The starting design was an 88-residue helical minibinder, modelled against uracil-DNA glycosylase from Flavobacterium. All structures and binding outcomes described here came from computation, and none was measured.

Target sequence: MEKSIFEKHPSETLKALYKKKNFQGANPKEAKVLFVGKDPNWAKDIEESSIFNLVIEYLNDGVEFWRKYNIHHPFLHSKYKGDGKKYHNAVSRIKLKSKIASKISFIELIGFPTTGMSSLNQKKFTEYLLSPENRNHLIELDNLLNNSEKIIFLFWGMLNYLKLLNKKTGLFENFINVDKNTFEKTSLNIFGSNIYFHKHFSMGISQDTLNRISIEINNQLN

Starting design: MEEFKEIIKENGLGELLEKIEAWVEVQGEIFLEDEKNSLEDMIRRVMEEGDYEAYEFFKFMAKELRKYLTDEQIAEFLRELGRKYENE

Predicted starting complex, target first:
């Protein structure tokens, strides 16, 4: 499992795009719905991919991308043959319509593009999380996750990262009291009024769970 | 714990050990919820709570460590390591 070194992405194009927008899809300050992930990960050789122009278009304006192509992410485009489709295939099974694209944001714990496998390089991932380059991003994320008018989706493993970040920075203090043992981890679980925990989208999340996510989103948008 | 670490290092898995320690420092809490959890229970927990990379890493770790340790020894090692980081 030493196939991919976890590091900042070498693409100057991706780095420049992420300096303008440290999120995917709609602006998280404007969106009602936040899907939270670990790092904005792209294949090291993504610039050589047949879909790289679509990636640029997507990162420039994810809402218009979704409306134009009727897919929420360029990995769902038929020309894409690379890794990472499993996650976005699962998200697509929530069946969110392009007309609500402006209400849906995807944001990660790291605000700059990465490549490689963070779980194989946990020490480096933690270093990036706590780096000065990422501090303002974490402050912004903490404010977003404290906004009770948003609906926020987290996979279970995210909780341990938020607890680590609380220990190291004092941020994310609302998450230190979540007791995972009180929840059935294979279904959709509600913490407080607006934070939802679920199985990671790439890990065989059930259609029943995806349907429940769809219902919660549609209820809140209408 | 030191005995398990020495077995792992002596068999050329020092780099893997470093990755295990770094991973458990963040994620090891999941192994402390039930002190009777088997290694297979721990793998299932990682599948339920983790992402694809974490699950693949943990399966790989289990496969490599099983060459030299029993499932019970691996589970106890992971619990001891989790306890160490919980107390830090």

The binder met the target mainly through its second, third and fourth helices. On helix 2, Val26 rested against target Gln122, Tyr161 and Leu164, Gln27 hydrogen-bonded to Asn160, and Glu29 paired with Lys163. On helix 3, Glu49 lay against target Trp156, made a backbone hydrogen bond with Gly157 and formed salt bridges with Lys180 and Lys185. Binder Asp51, in the following loop, paired with target Lys38. On helix 4, Glu53 hydrogen-bonded to target Ser118 and Ser119, and Phe57 met Leu120. Binder Met47, Tyr52 and Tyr55 gathered around target Met203.

## Mutant 1: E49F, G50P

These replacements were predicted to be strongly deleterious. No reliable binding arrangement emerged. Phenylalanine could not reproduce the salt bridges from binder Glu49 to target Lys180 and Lys185, while proline would restrict the loop backbone beside target Phe155. Either might have been responsible.

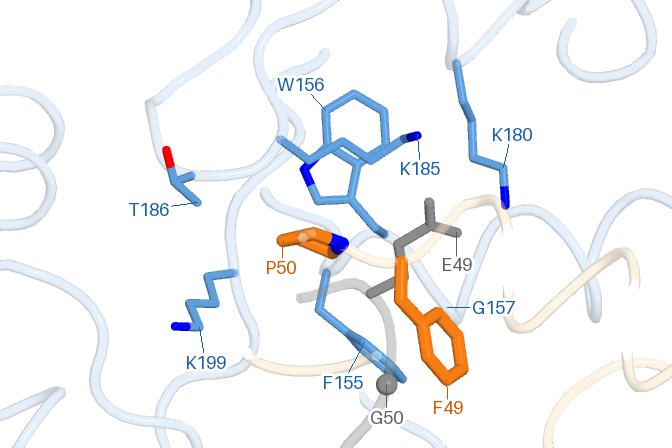
E49F and G50P laid onto the earlier pose near target Trp156, Lys180 and Lys185, with old side chains gray, new ones orange and target residues blue. These views use one predicted model apiece and draw its polar contacts as dashes; the description keeps to bonds found in a majority of the models.

## Mutant 2: D51S, Y55H

This pair was predicted to be highly deleterious. Binder Ser51 still lay against target His200, and His55 against Met203, but the salt bridge to target Lys38 disappeared. Losing that charge pair plausibly mattered, although the smaller, more polar ring at position 55 may also have suited methionine less well.

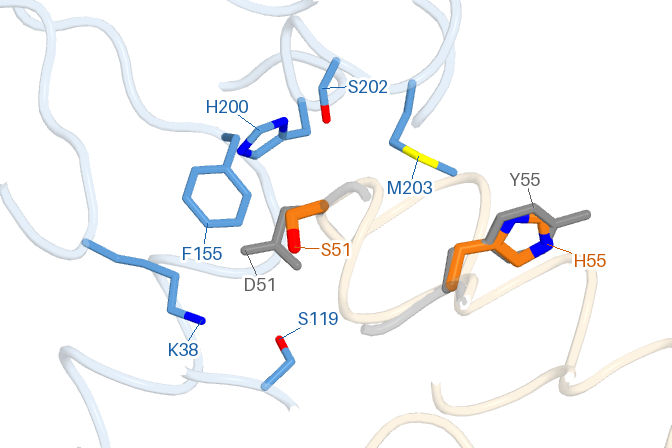
D51S and Y55H with target Lys38, His200 and Met203.

## Mutant 3: K19R, F57L

The prediction for K19R with F57L was strongly deleterious, and the binder could not be placed reliably. Binder Lys19 had grazed target Leu120, while Phe57 had rested against it. Leucine might have covered that nonpolar side chain less fully, but such conservative changes did not readily explain so large an effect.

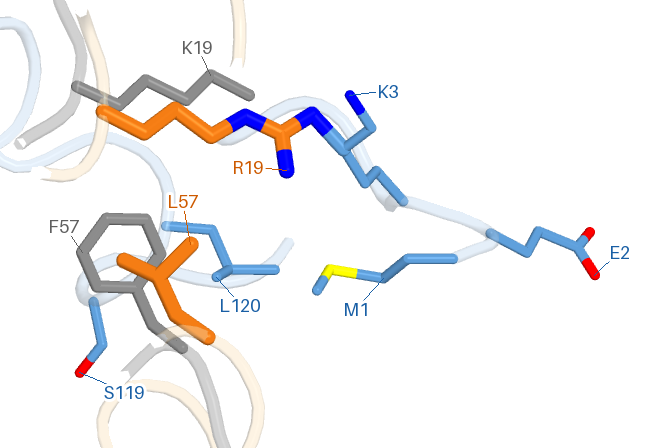
K19R and F57L near target Ser119 and Leu120.

## Mutant 4: E49D, Y55W, F57Y, Y85F

Together, these replacements were predicted to be severely deleterious, leaving the complex uncertain. Aspartate kept the charge at binder position 49 but shortened its reach toward target Lys180 and Lys185. The larger aromatics at 55 and 57 might also have fitted poorly against target Met203 and Leu120. Binder Tyr85 had only skimmed target Lys167.

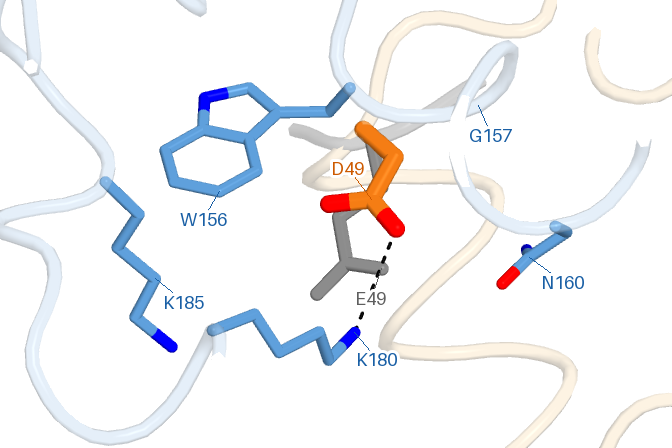
E49D with target Trp156, Lys180 and Lys185.

## Mutant 5: Q27H, E88Q

This mutant was predicted to be beneficial and became the running best, carrying both replacements forward. Binder Gln27 had engaged target Asn160 alone. His27 kept that hydrogen bond, added bonds to Gln122 and Tyr161, and lay against Tyr161, a fitting role for a polar ring. Binder Glu25 also gained a salt bridge to target Lys168, although Glu33 lost its pairing with Lys185 and Tyr52 its backbone bond to Ser202. Position 88 remained peripheral, making histidine the likelier, though unisolated, cause.

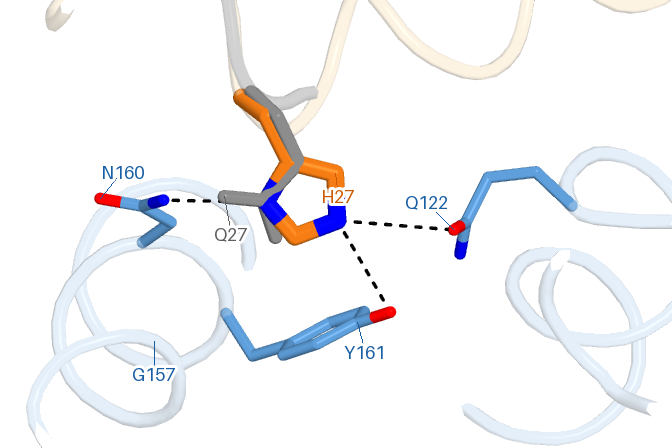
Q27H with target Gln122, Asn160 and Tyr161.

## Mutant 6: E53S, F60L, E86A, Q88E

Relative to the new running best, this set was predicted to be deleterious. Binder Ser53 remained against target Met117 and hydrogen-bonded to Ser118, Ser119 and now Lys38. The other replaced positions had little or no target contact. The contacts therefore did not explain the decline, though removing a negative charge near target Lys38 may have contributed.

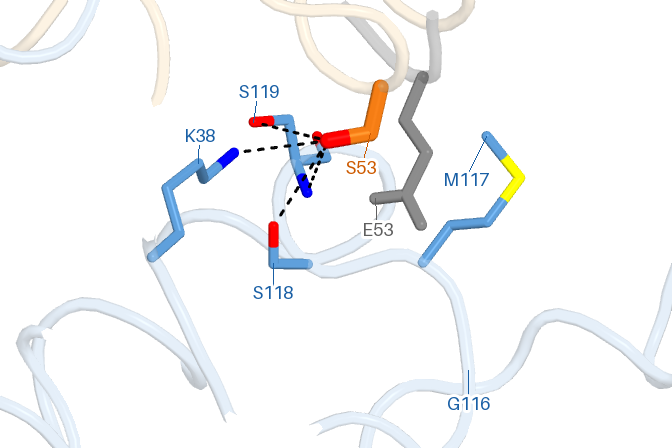
E53S with target Lys38, Met117, Ser118 and Ser119.

## Mutant 7: H27E, E53I, F60Y, Y85W

This combination was predicted to be strongly deleterious and yielded no dependable complex. It removed the binder's His27 ring from target Tyr161 and put isoleucine, whose side chain cannot hydrogen-bond, opposite target Ser118 and Ser119. Any effect at binder positions 60 and 85, previously near target Met1 and Lys167, could not be separated out.

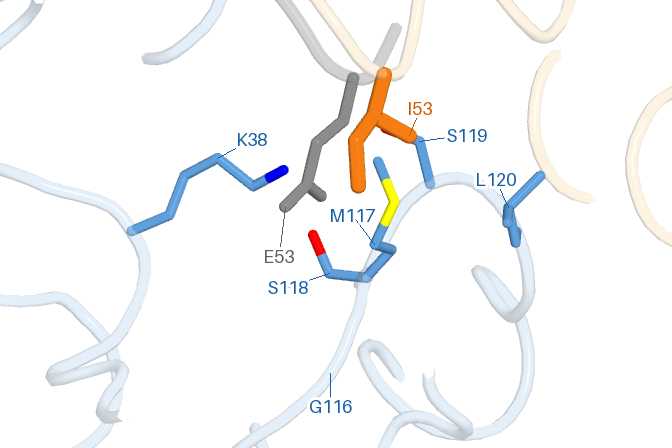
E53I laid onto the earlier pose beside target Met117, Ser118 and Ser119.

## Mutant 8: G50L, E53S

A strongly deleterious effect was predicted for this pair, with no credible placement of the binder. Leucine added bulk where binder Gly50 had lightly contacted target Phe155, His200 and Met203, while serine shortened the side chain facing Ser118. Ser53 had been compatible with a defined complex in mutant 6, so the result may have depended on the combination.

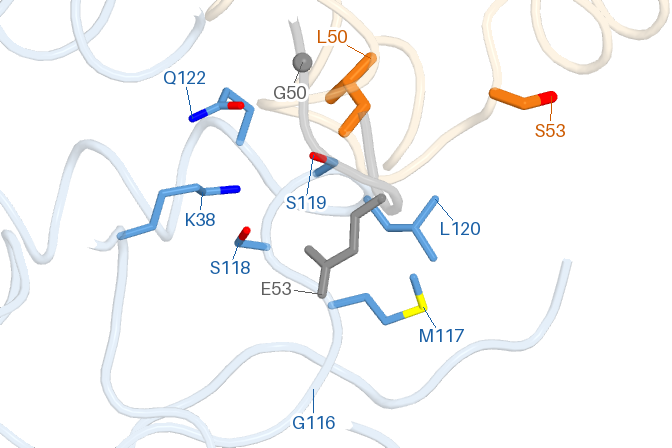
E53S and G50L laid onto the earlier pose near target Lys38, Ser118 and Ser119.

## Mutant 9: E49Q, D51N, E53Q, Y55M

These changes were predicted to be severely deleterious, and the binding geometry was unresolved. The amides preserved the approximate shapes of binder Glu49, Asp51 and Glu53 but removed the charges facing target Lys180, Lys185 and Lys38. This suggested a need for negative charge, although the binder's aromatic ring against target Met203 was removed too.

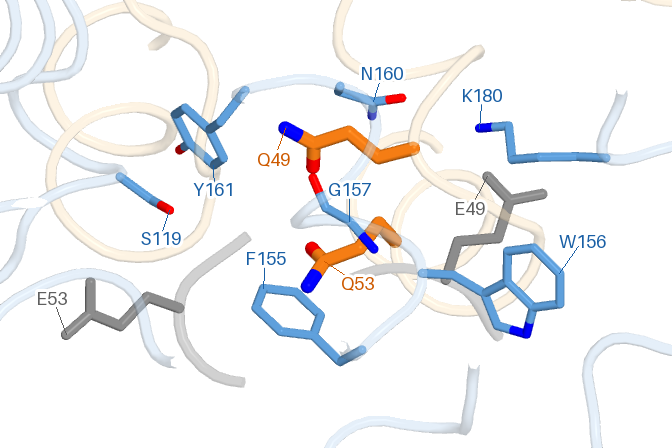
E49Q and E53Q laid onto the earlier pose near target Ser119, Trp156 and Lys180.

## Mutant 10: E25D, E49D, Y52V, F60I

Here the replacements were predicted to be highly deleterious, again without a trustworthy complex. Shortening binder Glu25 and Glu49 could have strained their salt bridges to target Lys168, Lys180 and Lys185. Valine also offered target Met203 less surface than tyrosine had, whereas binder position 60 was marginal to the interface.

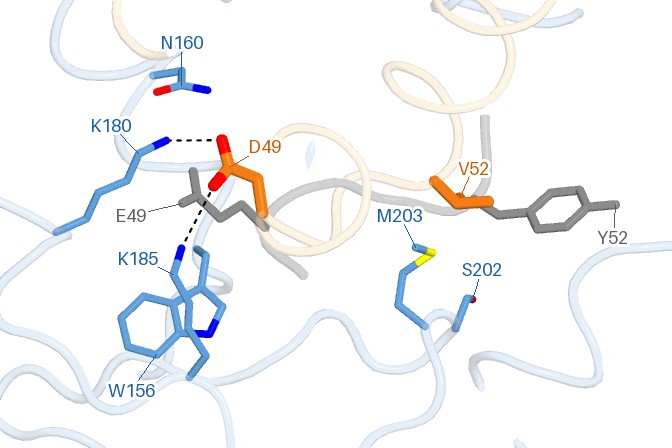
E49D and Y52V with target Lys180, Lys185 and Met203.

## Mutant 11: W23Q, E29V, R45Q, E53F

This set was predicted to be strongly deleterious, and no convincing arrangement was found. Binder Val29 could not pair with target Lys163, nor could the Phe53 ring hydrogen-bond to Ser118 and Ser119. These losses probably outweighed any relief from removing binder Arg45 near the like-charged target Lys185. Binder Trp23 had made only slight contact.

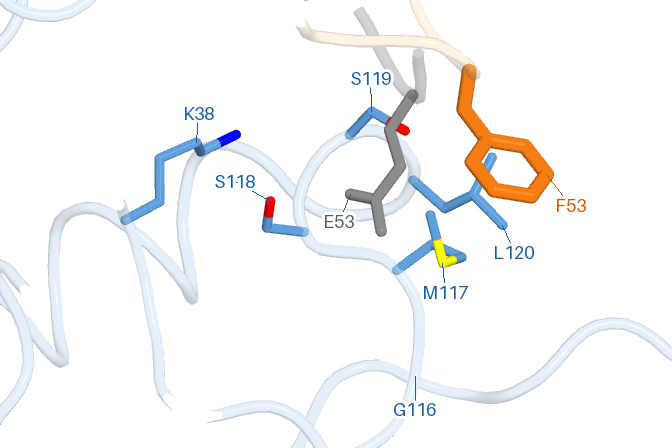
E53F with target Met117, Ser118 and Ser119.

## Mutant 12: E3K, G50L, Y52E, A54D

The combined replacements were predicted to be beneficial, and all passed into the new running best. Binder Glu52 stayed against target Met203 while gaining a salt bridge to Lys86. Asp54 retained the backbone hydrogen bond to target Ser119 and added a side-chain bond. Binder Leu50 extended its light contacts to target Gly157 and Asn160, showing that the leucine of mutant 8 could be accommodated, and Lys3 made no steady contact. The new acidic groups offered the likeliest explanation, though neither was tested alone.

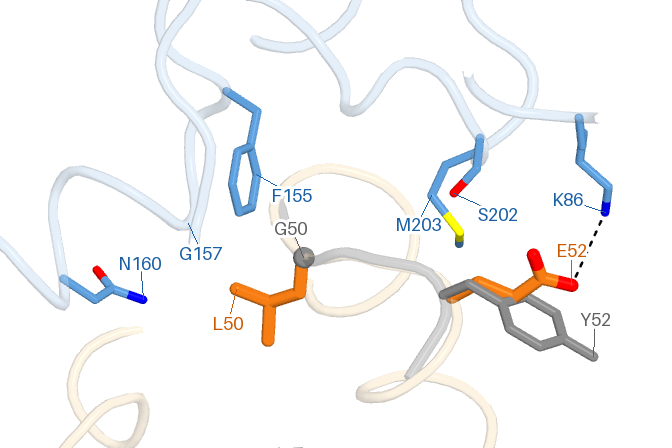
G50L and Y52E with target Lys86, Phe155 and Met203.

## Mutant 13: M47K, D54K

Introducing these lysines was predicted to be strongly deleterious. Binder Lys54 exchanged the hydrogen bonds to target Ser119 for one to Ser118 and brought positive charge close to Lys38. Binder Lys47 loosened the contact with target Met203 and approached Lys199. Repulsion from the target's lysines was a plausible cause.

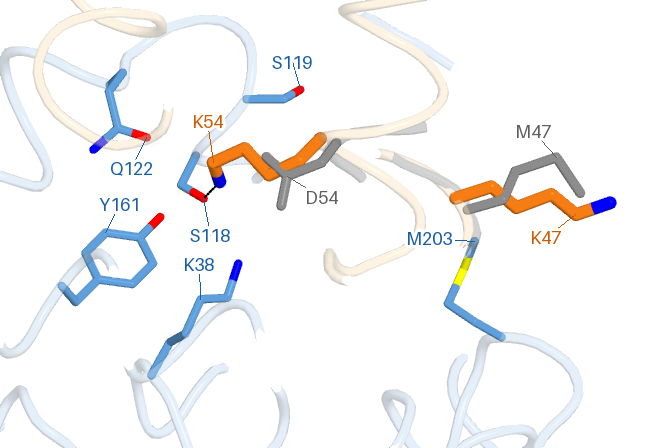
D54K and M47K with target Lys38, Ser119 and Met203.

## Mutant 14: A22W, V26I, L50Y, E53Q

This mutant was predicted to be deleterious. Binder Trp22 kept alanine's partners, Ile26 reached target Leu164, Tyr50 hydrogen-bonded to Asn160, and Gln53 bonded to Ser118 and Ser119. However, binder His27 lost its bond to target Asn160, Glu25 lost its salt bridge to Lys168, and position 53 lost its charge. The added contacts apparently failed to compensate.

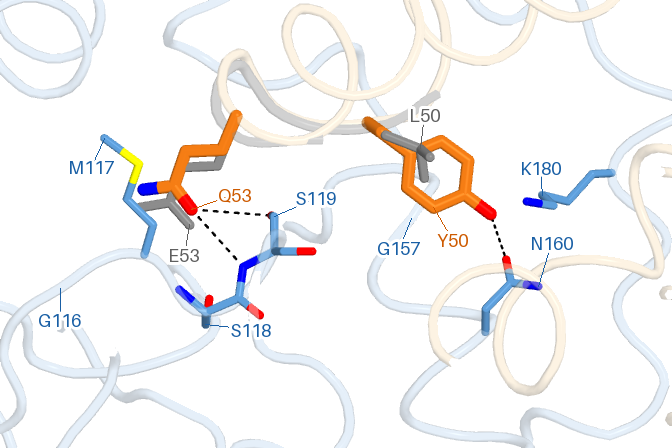
E53Q and L50Y with target Ser118, Ser119, Gly157 and Asn160.

## Mutant 15: W23R, E29K, M47I, D51E

For this group, the prediction was strongly deleterious. Binder Lys29 turned the salt bridge with target Lys163 into a like-charge encounter, Ile47 drew away from Met203, and Asp54 lost its bonds to Ser119. Binder Glu51 preserved the pairing with target Lys38, and Arg23 bonded to the Ser119 backbone. The charge reversal was a likely contributor.

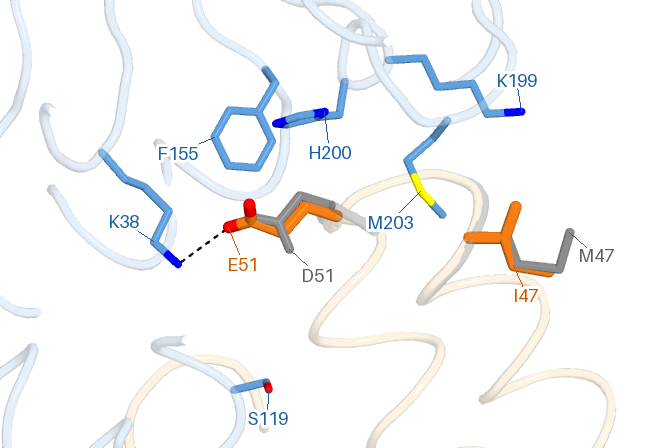
D51E and M47I with target Lys38, His200 and Met203.

## Mutant 16: W23Q, M47D

These replacements were predicted to be neutral and were not carried forward. Binder Gln23 gained a hydrogen bond to the target Ser119 backbone, and Asp47 traded contact with Met203 for a salt bridge to Lys199. Meanwhile, binder Lys19 lost its bond to the target Leu120 backbone and Glu53 its bond to the Ser118 side chain. Gains and losses appeared to balance.

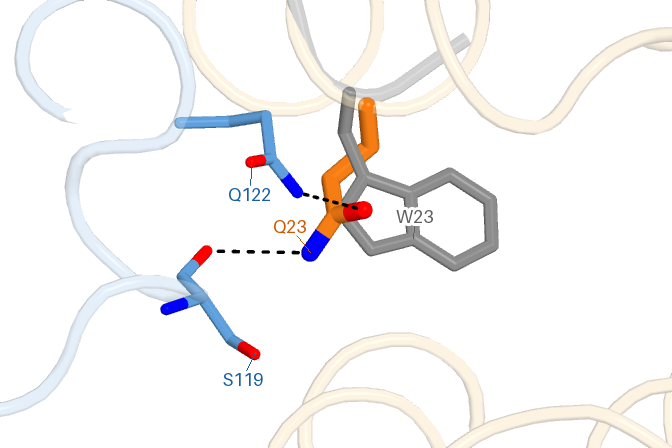
W23Q with target Ser119 and Gln122.

## The final design

Mutant 12 was the overall best, combining E3K, Q27H, G50L, Y52E, A54D and E88Q. It was predicted to be a large improvement on the starting design, with a confidently modelled interface.

Final design: MEKFKEIIKENGLGELLEKIEAWVEVHGEIFLEDEKNSLEDMIRRVMEELDEEDYEFFKFMAKELRKYLTDEQIAEFLRELGRKYENQ

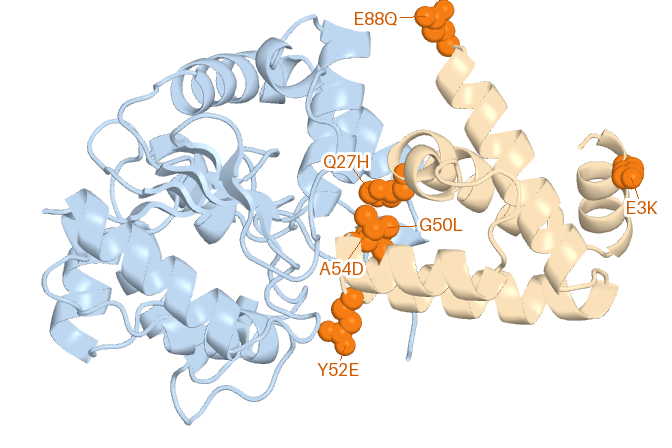
The final complex, with the target pale blue, the binder pale orange and side chains differing from the start as orange spheres.

The predictions favored an acidic binder face opposite this lysine-rich site. Binder Glu25, Glu29, Glu49, Asp51 and Glu52 paired with target Lys168, Lys163, Lys180, Lys38 and Lys86, respectively, while Glu53 and Asp54 engaged target Ser118 and Ser119. Every mutant replacing Glu49 or Glu53 fared worse, even with similar side chains, although other replacements always accompanied them.

Alongside these charges, the predictions favored a polar ring at binder position 27, against target Asn160 and Tyr161. They also supported keeping small nonpolar residues at 22 and 26 near target Gln122, and the aromatics Tyr55 and Phe57 against target Met203 and Leu120. Binder positions 23 and 47 tolerated glutamine and aspartate together. The changes to avoid, on this computed evidence, were shortening Glu49, neutralizing the central acidic residues, placing hydrophobic side chains at 53, and introducing lysine at 29, 47 or 54, where it faced the target's own positive charges.